Minibinder design against CheW

The target is the purine-binding chemotaxis protein CheW from Ohtaekwangia.

Target sequence: MSTRAQEENNQTSGYASTFQIVVFRLGDEEYGISIDQIKEVVITPTITRVPQKPAFIKGVANIRGNIIAILDLEQKFGLQKTEETMPSNNNFTLVIDSNEYKMGVLVKEVPNTLTISSSAVEDFIFTGDGNVEQSYIKGIVKLDKRLIIMIDIFKVLSQQEEQQIFKKQTISI

Starting binder: MTIEEKLAKIEDMLVYYEKNDIKIPEEDQDEIDRLLHEAEKQIETEEQFQKLGELFYMYLQMVIKENQ

Backbone model:
Amino acid sequence: MSTRAQEENNQTSGYASTFQIVVFRLGDEEYGISIDQIKEVVITPTITRVPQKPAFIKGVANIRGNIIAILDLEQKFGLQKTEETMPSNNNFTLVIDSNEYKMGVLVKEVPNTLTISSSAVEDFIFTGDGNVEQSYIKGIVKLDKRLIIMIDIFKVLSQQEEQQIFKKQTISI
Amino acid sequence: MTIEEKLAKIEDMLVYYEKNDIKIPEEDQDEIDRLLHEAEKQIETEEQFQKLGELFYMYLQMVIKENQ
Repeated sequence: MSTRAQEENNQTSGYASTFQIVVFRLGDEEYGISIDQIKEVVITPTITRVPQKPAFIKGVANIRGNIIAILDLEQKFGLQKTEETMPSNNNFTLVIDSNEYKMGVLVKEVPNTLTISSSAVEDFIFTGDGNVEQSYIKGIVKLDKRLIIMIDIFKVLSQQEEQQIFKKQTISI
Repeated sequence: MTIEEKLAKIEDMLVYYEKNDIKIPEEDQDEIDRLLHEAEKQIETEEQFQKLGELFYMYLQMVIKENQ
């Protein structure tokens, strides 16, 4: 076994390593998700709206035979654009499979793929408001003049939200 | 380049790497990303959009597989 060979990425080193992320825009900012959290990406299928769900739930869609809840993260994060831009369609859905639930995340455009170093992820401590255990922010990546907010997509839903969305509920409409 | 030329170039690159079971080099991933974004802005028809979606799905599945 050689030491930490650059051409082999199946070794965990405990130091800097590289991994790939998927980058997309929410509001005016760029957000990144580790590619290992993404099961697939599809053209956004027809979404059937459902009542009595959090506002950030756009509805449900049939993706490869599975009924998947579709999330609007711009609405969940309360993001407002600093300047009006052309409206974009929610053309693509990132399918997230956390082993406990599946969900779709709307993205407006084709997301970017980037390879980054784990050492490029800087910890970022928000104000200590007492909800730290629900934080889905993993850190900030600075690339040239870009700041990419890294998130753990498996943590964007609180336990109450997960129960409200996925607990054995019949789709009301 | 026309959208058709961009989509064809993307497809040629993806087919080559998939057929040979070769990891897509980072510089070619950057090129595919660029072409996908440029083609997306040129879409005029549903057929073009469906083709773009198919190529993006193929591309991302290959990248996901390389990370497993």

Every structure and binding outcome described here comes from calculation rather than experiment.

1. The first round tests Glu40Met/Asn67Leu. Binder Glu40, in helix 2, hydrogen-bonds to the target's Val110 backbone beside like-charged Glu109; binder Asn67, in helix 3, bonds to target Gln20 and touches Ile35. Predicted affinity decreases sharply. No reliable binding arrangement emerges, possibly because neither new side chain can supply the old hydrogen bonds.

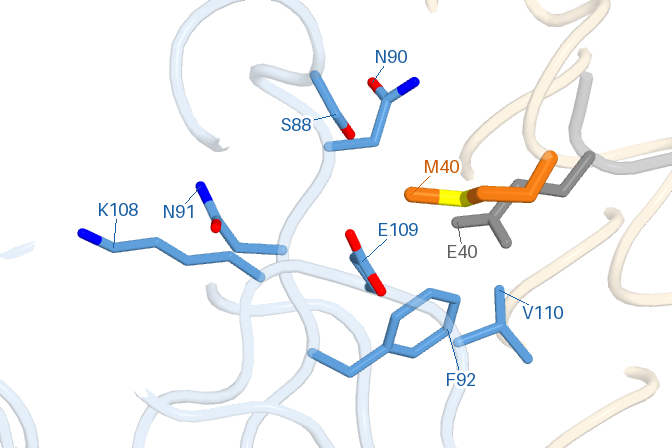
Glu40Met near target Glu109 and Val110, with the old side chain gray, the new one orange and target residues blue. Here and below, any dashes link polar atoms that lie close in one sampled model; the text goes by what most predictions agree on, which may be fewer bonds.

2. Lys23Tyr/His37Ser/Glu40Leu/Gln50Val replaces both binder residues that bond to the target's Val110 backbone, His37 and Glu40. Binder Lys23, in a loop, has no steady contact, and Gln50 grazes target Ile43. The calculation strongly disfavors the variant. Its placement is uncertain, perhaps for lack of those backbone bonds.

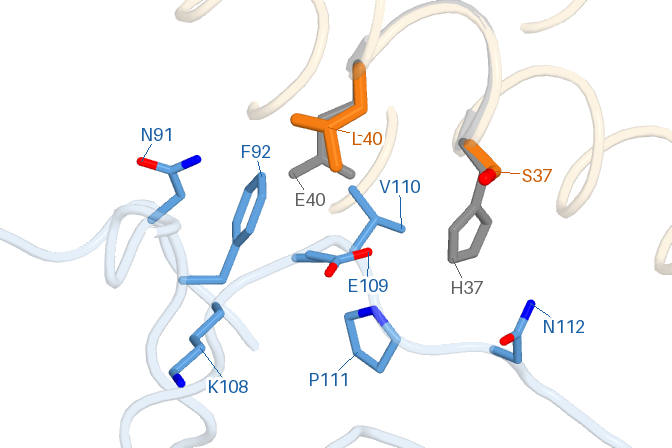
Glu40Leu and His37Ser, overlaid on the earlier pose, near target Val110 and Asn112.

3. Gln29Leu/Glu40Gln alters the helix 2 partners of target Gln20 and Val110. Predicted affinity decreases. Binder Gln40 keeps the backbone bond without the negative charge, but Leu29 only brushes target Gln20, making that lost hydrogen bond the likelier cost.

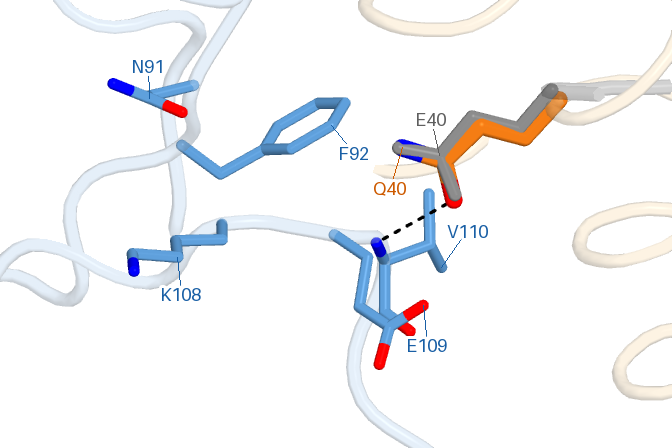
Glu40Gln beside target Phe92, Glu109 and Val110.

4. Glu40Arg/Ile64Met changes the acid beside target Glu109 and a helix 3 residue resting against target Ile35 and Ile38. The pair is strongly disfavored. Binder Arg40 forms a salt bridge with target Glu109 but approaches target Arg25, while Met64 loses target Ile38. The binder shifts and its Asp33 loses the target's Thr113 backbone, disruptions that plausibly outweigh the new attraction.

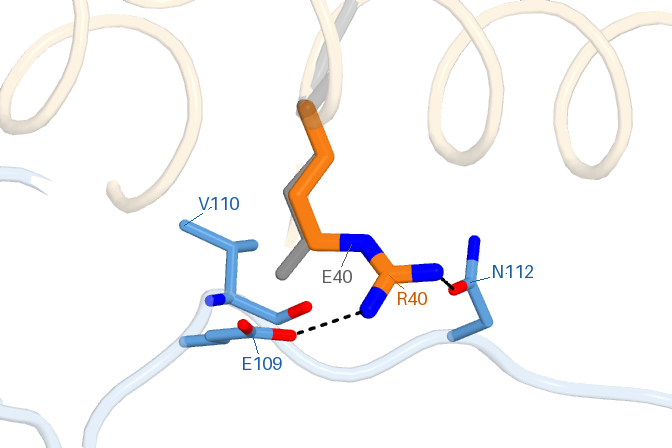
Glu40Arg near target Glu109, Val110 and Asn112, with the old binder overlaid on the new pose.

5. Next comes Asp33Asn/Phe49Tyr/Tyr57Lys/Gln61Glu. Binder Asp33 bonds to target Thr113, and Phe49 lies against target Ile43, Asn91 and Phe92. Binder Tyr57 and Gln61 touch the target's own Glu40, with Tyr57 also bonding to target Arg64. Predicted affinity decreases. Asn33 preserves its predecessor's contacts, but Tyr49 leaves the hydrophobic residues, and Lys57 and Glu61 make only glancing contact. These helix 3 losses probably explain the decline.

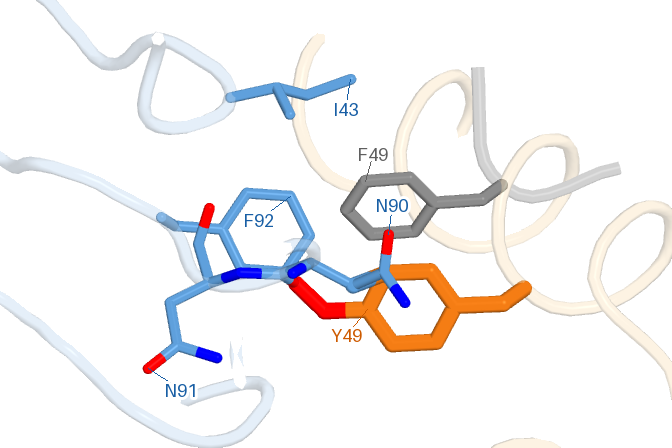
Phe49Tyr among target Ile43, Asn90, Asn91 and Phe92.

6. Glu40Asp/Ile64Phe shortens the acid bonded to target Val110 and enlarges the residue against target Ile35 and Ile38. A large decrease in predicted affinity follows. The model finds no dependable placement; the ring may be too bulky, though neither replacement is tested alone.

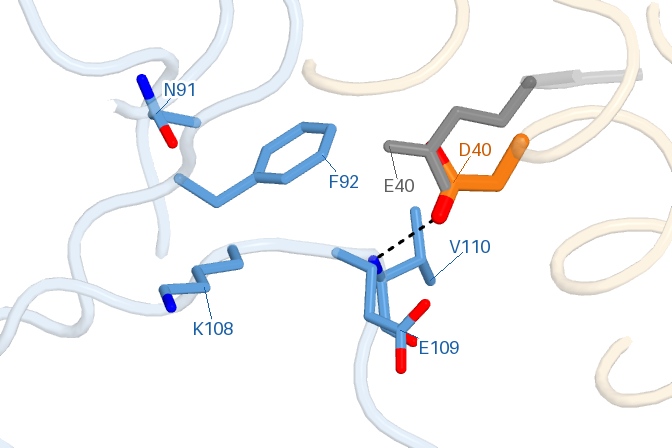
Glu40Asp near target Lys108, Glu109 and Val110.

7. Lys23His/Glu40Leu/Phe49Thr/Leu52Met changes the loop lysine, the partners of target Val110 and Ile43, and binder Leu52, which skims target Phe92 and Val110. The calculation heavily disfavors this set. No convincing complex forms, conceivably because a backbone bond and an aromatic contact are removed together.

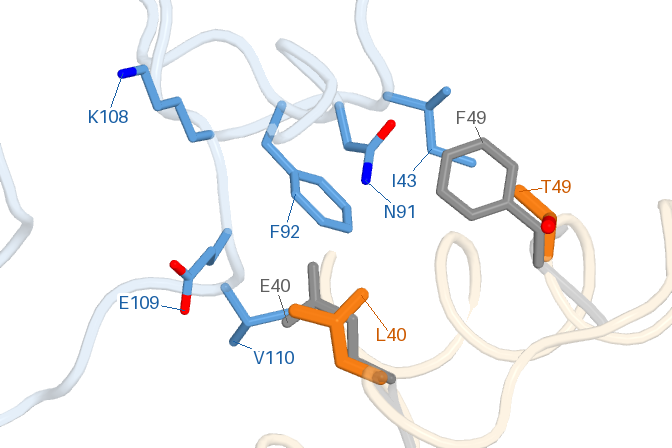
Glu40Leu and Phe49Thr, overlaid on the earlier pose, near target Ile43, Phe92 and Val110.

8. Gln29Met/Glu40Asp/Leu52Arg/Asn67Leu replaces both hydrogen-bond partners of target Gln20 and two residues near target Val110. Predicted affinity decreases steeply. The binding geometry is unresolved, but leaving Gln20 unpaired and placing a charge near target Phe92 could both hurt.

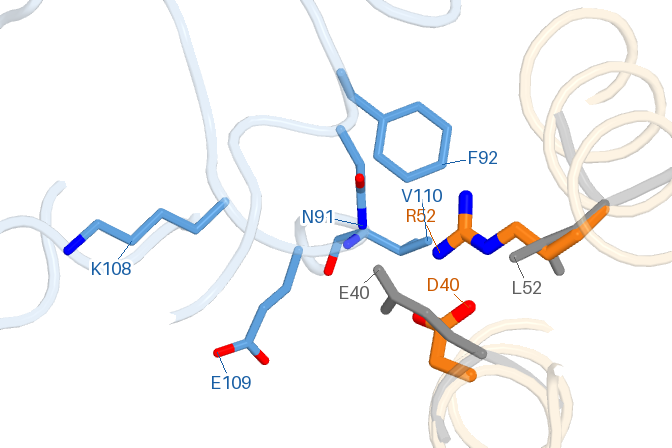
Glu40Asp and Leu52Arg, overlaid on the earlier pose, near target Phe92 and Val110.

9. Leu52Ser/Asn67Tyr alters the light contact with target Phe92 and Val110 and an amide bonded to target Gln20. This round is strongly disfavored by the calculation. Without a trustworthy pose, the contacts cannot tell which replacement is responsible.

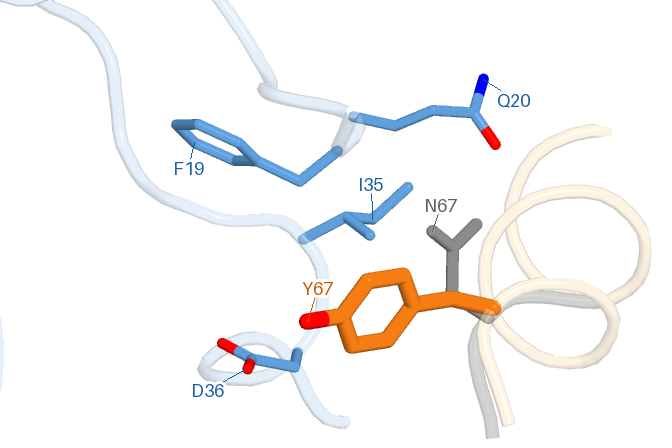
Asn67Tyr, overlaid on the earlier pose, near target Gln20 and Ile35.

10. Glu40Asp/Tyr57His shortens the acid against target Glu109 and Val110 and shrinks the ring against target Glu40 and Arg64. Predicted affinity increases, and both replacements enter the parent sequence. Binder Asp40 keeps its backbone bond and no longer presses against target Glu109, although the charges remain close. Binder His57 bonds to the target's Val41 backbone, which may help. Since Asp40 also appears in disfavored rounds 6 and 8, its companions evidently matter.

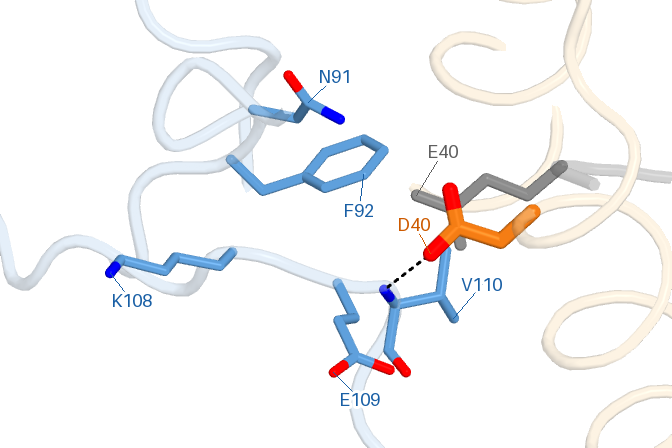
Glu40Asp beside target Phe92, Glu109 and Val110.

11. Glu26Asp/Gln29Tyr/Asp40Phe/Ile64Phe puts rings in place of the partners of target Gln20, Val110 and Ile38; binder Glu26 has no steady contact. The calculation strongly disfavors the combination. The binder cannot be placed reliably, perhaps owing to added bulk and lost hydrogen bonds.

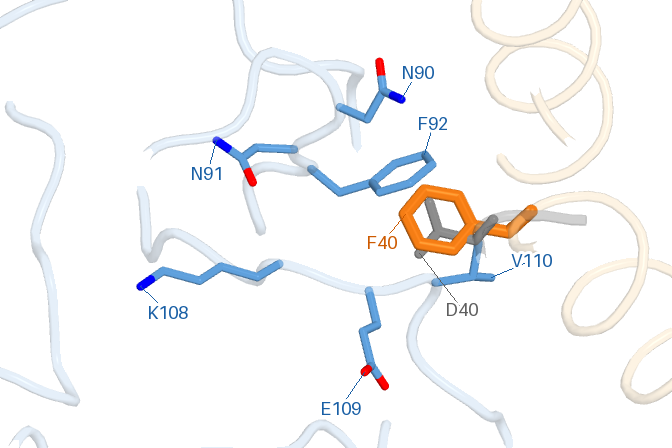
Asp40Phe near target Phe92, Glu109 and Val110.

12. Glu26Ala/Gln29Ser/Asp33Tyr/Phe56His changes binder Glu26, the hydrogen-bond partners of target Gln20, Asn112 and Thr113, and the ring covering target Val41, Phe92, Val110 and Pro111. Predicted affinity decreases greatly. No clear pose results; histidine may be too polar for that patch, and tyrosine too large to keep aspartate's bonds.

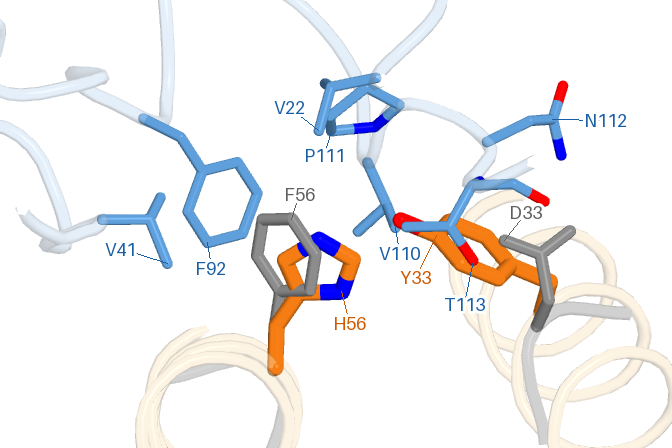
Asp33Tyr and Phe56His, overlaid on the earlier pose, near target Val41, Val110 and Thr113.

13. Asp33Asn/Arg34Ser/Asp40Gln/Phe56Met neutralizes the acids bonded to target Thr113 and Val110 and replaces the ring over target Val41 and Phe92; binder Arg34 has no steady contact. Predicted affinity increases greatly, and all four replacements join the parent sequence. Binder Gln40 bonds to the backbones of target Lys108 and Val110 and reaches Phe92, while Met56 fits against target Val41, Val42, Phe92 and Val110. Binder Asn33 holds target Thr113, and Ser34 stays uninvolved. Binder His57 switches to target Glu40, Leu36 gains target Val110, and His37 loses its backbone bond. Relief of repulsion from target Glu109 and methionine's flexibility are plausible contributors, but neither is isolated.

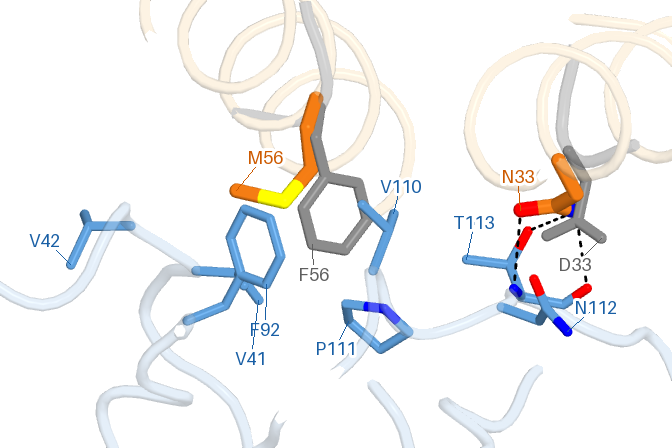
Phe56Met and Asp33Asn with target Val41, Val42, Phe92 and Thr113.

14. Gln29Leu/Gln40Lys/Phe49Tyr/His57Lys replaces the hydrogen-bond partners of target Gln20, Lys108, Val110 and Glu40, plus the ring against target Ile43. The variant is heavily disfavored. Binder Lys40 forms a salt bridge with target Glu109, but the pose shifts, Tyr49 moves to target Val110, and Leu29 and Lys57 lack their predecessors' bonds. As in round 4, charge pairing seems insufficient to offset the rearrangement.

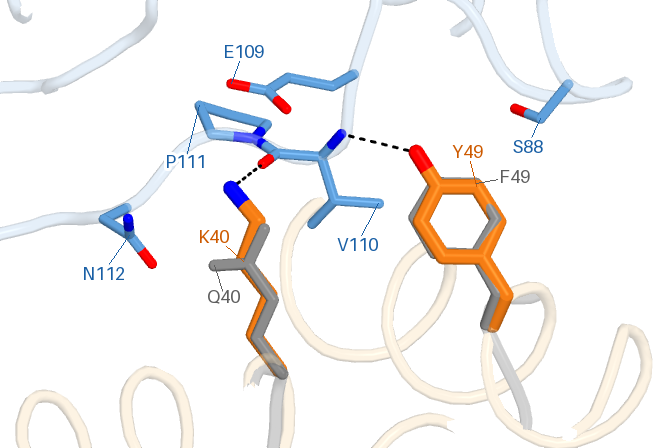
Gln40Lys and Phe49Tyr near target Glu109 and Val110, with the old binder overlaid on the new pose.

15. Gln29Phe/Ile64Val changes an amide bonded to target Gln20 and trims the side chain against target Ile35 and Ile38. Predicted affinity decreases sharply. Binder Phe29 settles against target Thr113, binder Asn33 loses a bond there, and Val64 no longer reaches target Ile38. Either disturbance could be costly.

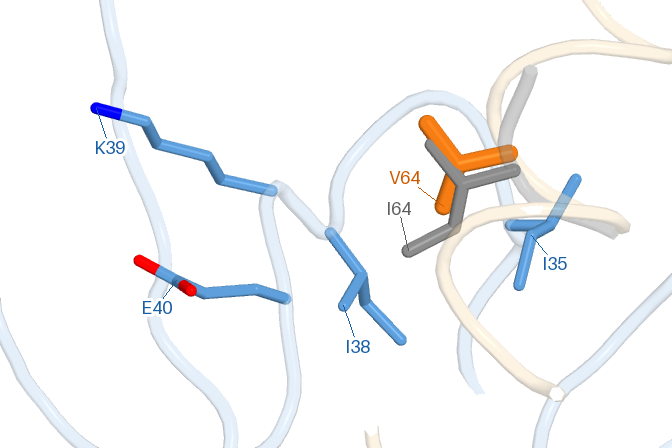
Ile64Val beside target Ile35 and Ile38.

16. Phe49Gln/His57Ser/Tyr59Asn/Gln61Asn puts smaller polar residues along helix 3. Binder Phe49 contacts target Ile43, Asn90 and Phe92, His57 and Gln61 meet target Glu40, and Tyr59 bonds to target Thr113. The calculation strongly disfavors the set. Binder Gln49 turns to target Asn89 and Asn90, Ser57 and Asn61 scarcely reach the surface, and Asn59 loses steady contact. Reduced reach and lost hydrophobic contact are likely causes.

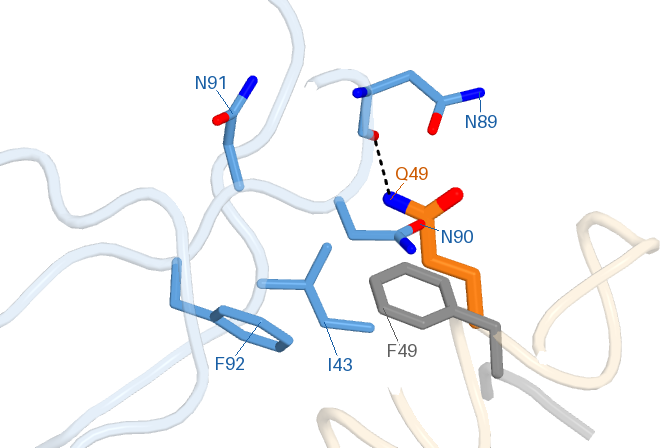
Phe49Gln among target Ile43, Asn89, Asn90 and Phe92.

The best design is the parent sequence from round 13. It carries Asp33Asn/Arg34Ser/Glu40Gln/Phe56Met/Tyr57His, with a confidently modelled interface and predicted affinity far above the start.

Final binder: MTIEEKLAKIEDMLVYYEKNDIKIPEEDQDEINSLLHEAQKQIETEEQFQKLGELMHMYLQMVIKENQ

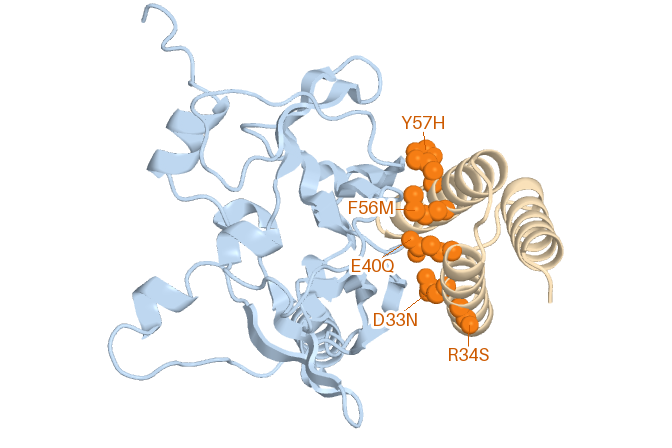
The final complex, with the target pale blue, the binder pale orange and side chains that differ from the start as orange spheres.

Along binder helix 2, the predictions favor neutral hydrogen-bonding amides: Gln29 for target Gln20, Asn33 for target Thr113, and Gln40 for the target backbone flanking Glu109. Along helix 3 they favor hydrophobic side chains: Phe49 against target Ile43 and Phe92, Leu52 and Met56 around target Val110, Leu60 against target Val41, and Val63 and Ile64 at target Ile35, with Ile64 also reaching target Ile38. Binder His57, Tyr59 and Asn67 add hydrogen bonds to target Glu40, Thr113 and Gln20, respectively.

The predictions argue against hydrophobic or positively charged residues at binder position 40, losing the amides at 29 and 67, and replacing Phe49 or Ile64. Every round combines replacements, so these preferences for individual positions remain inferences.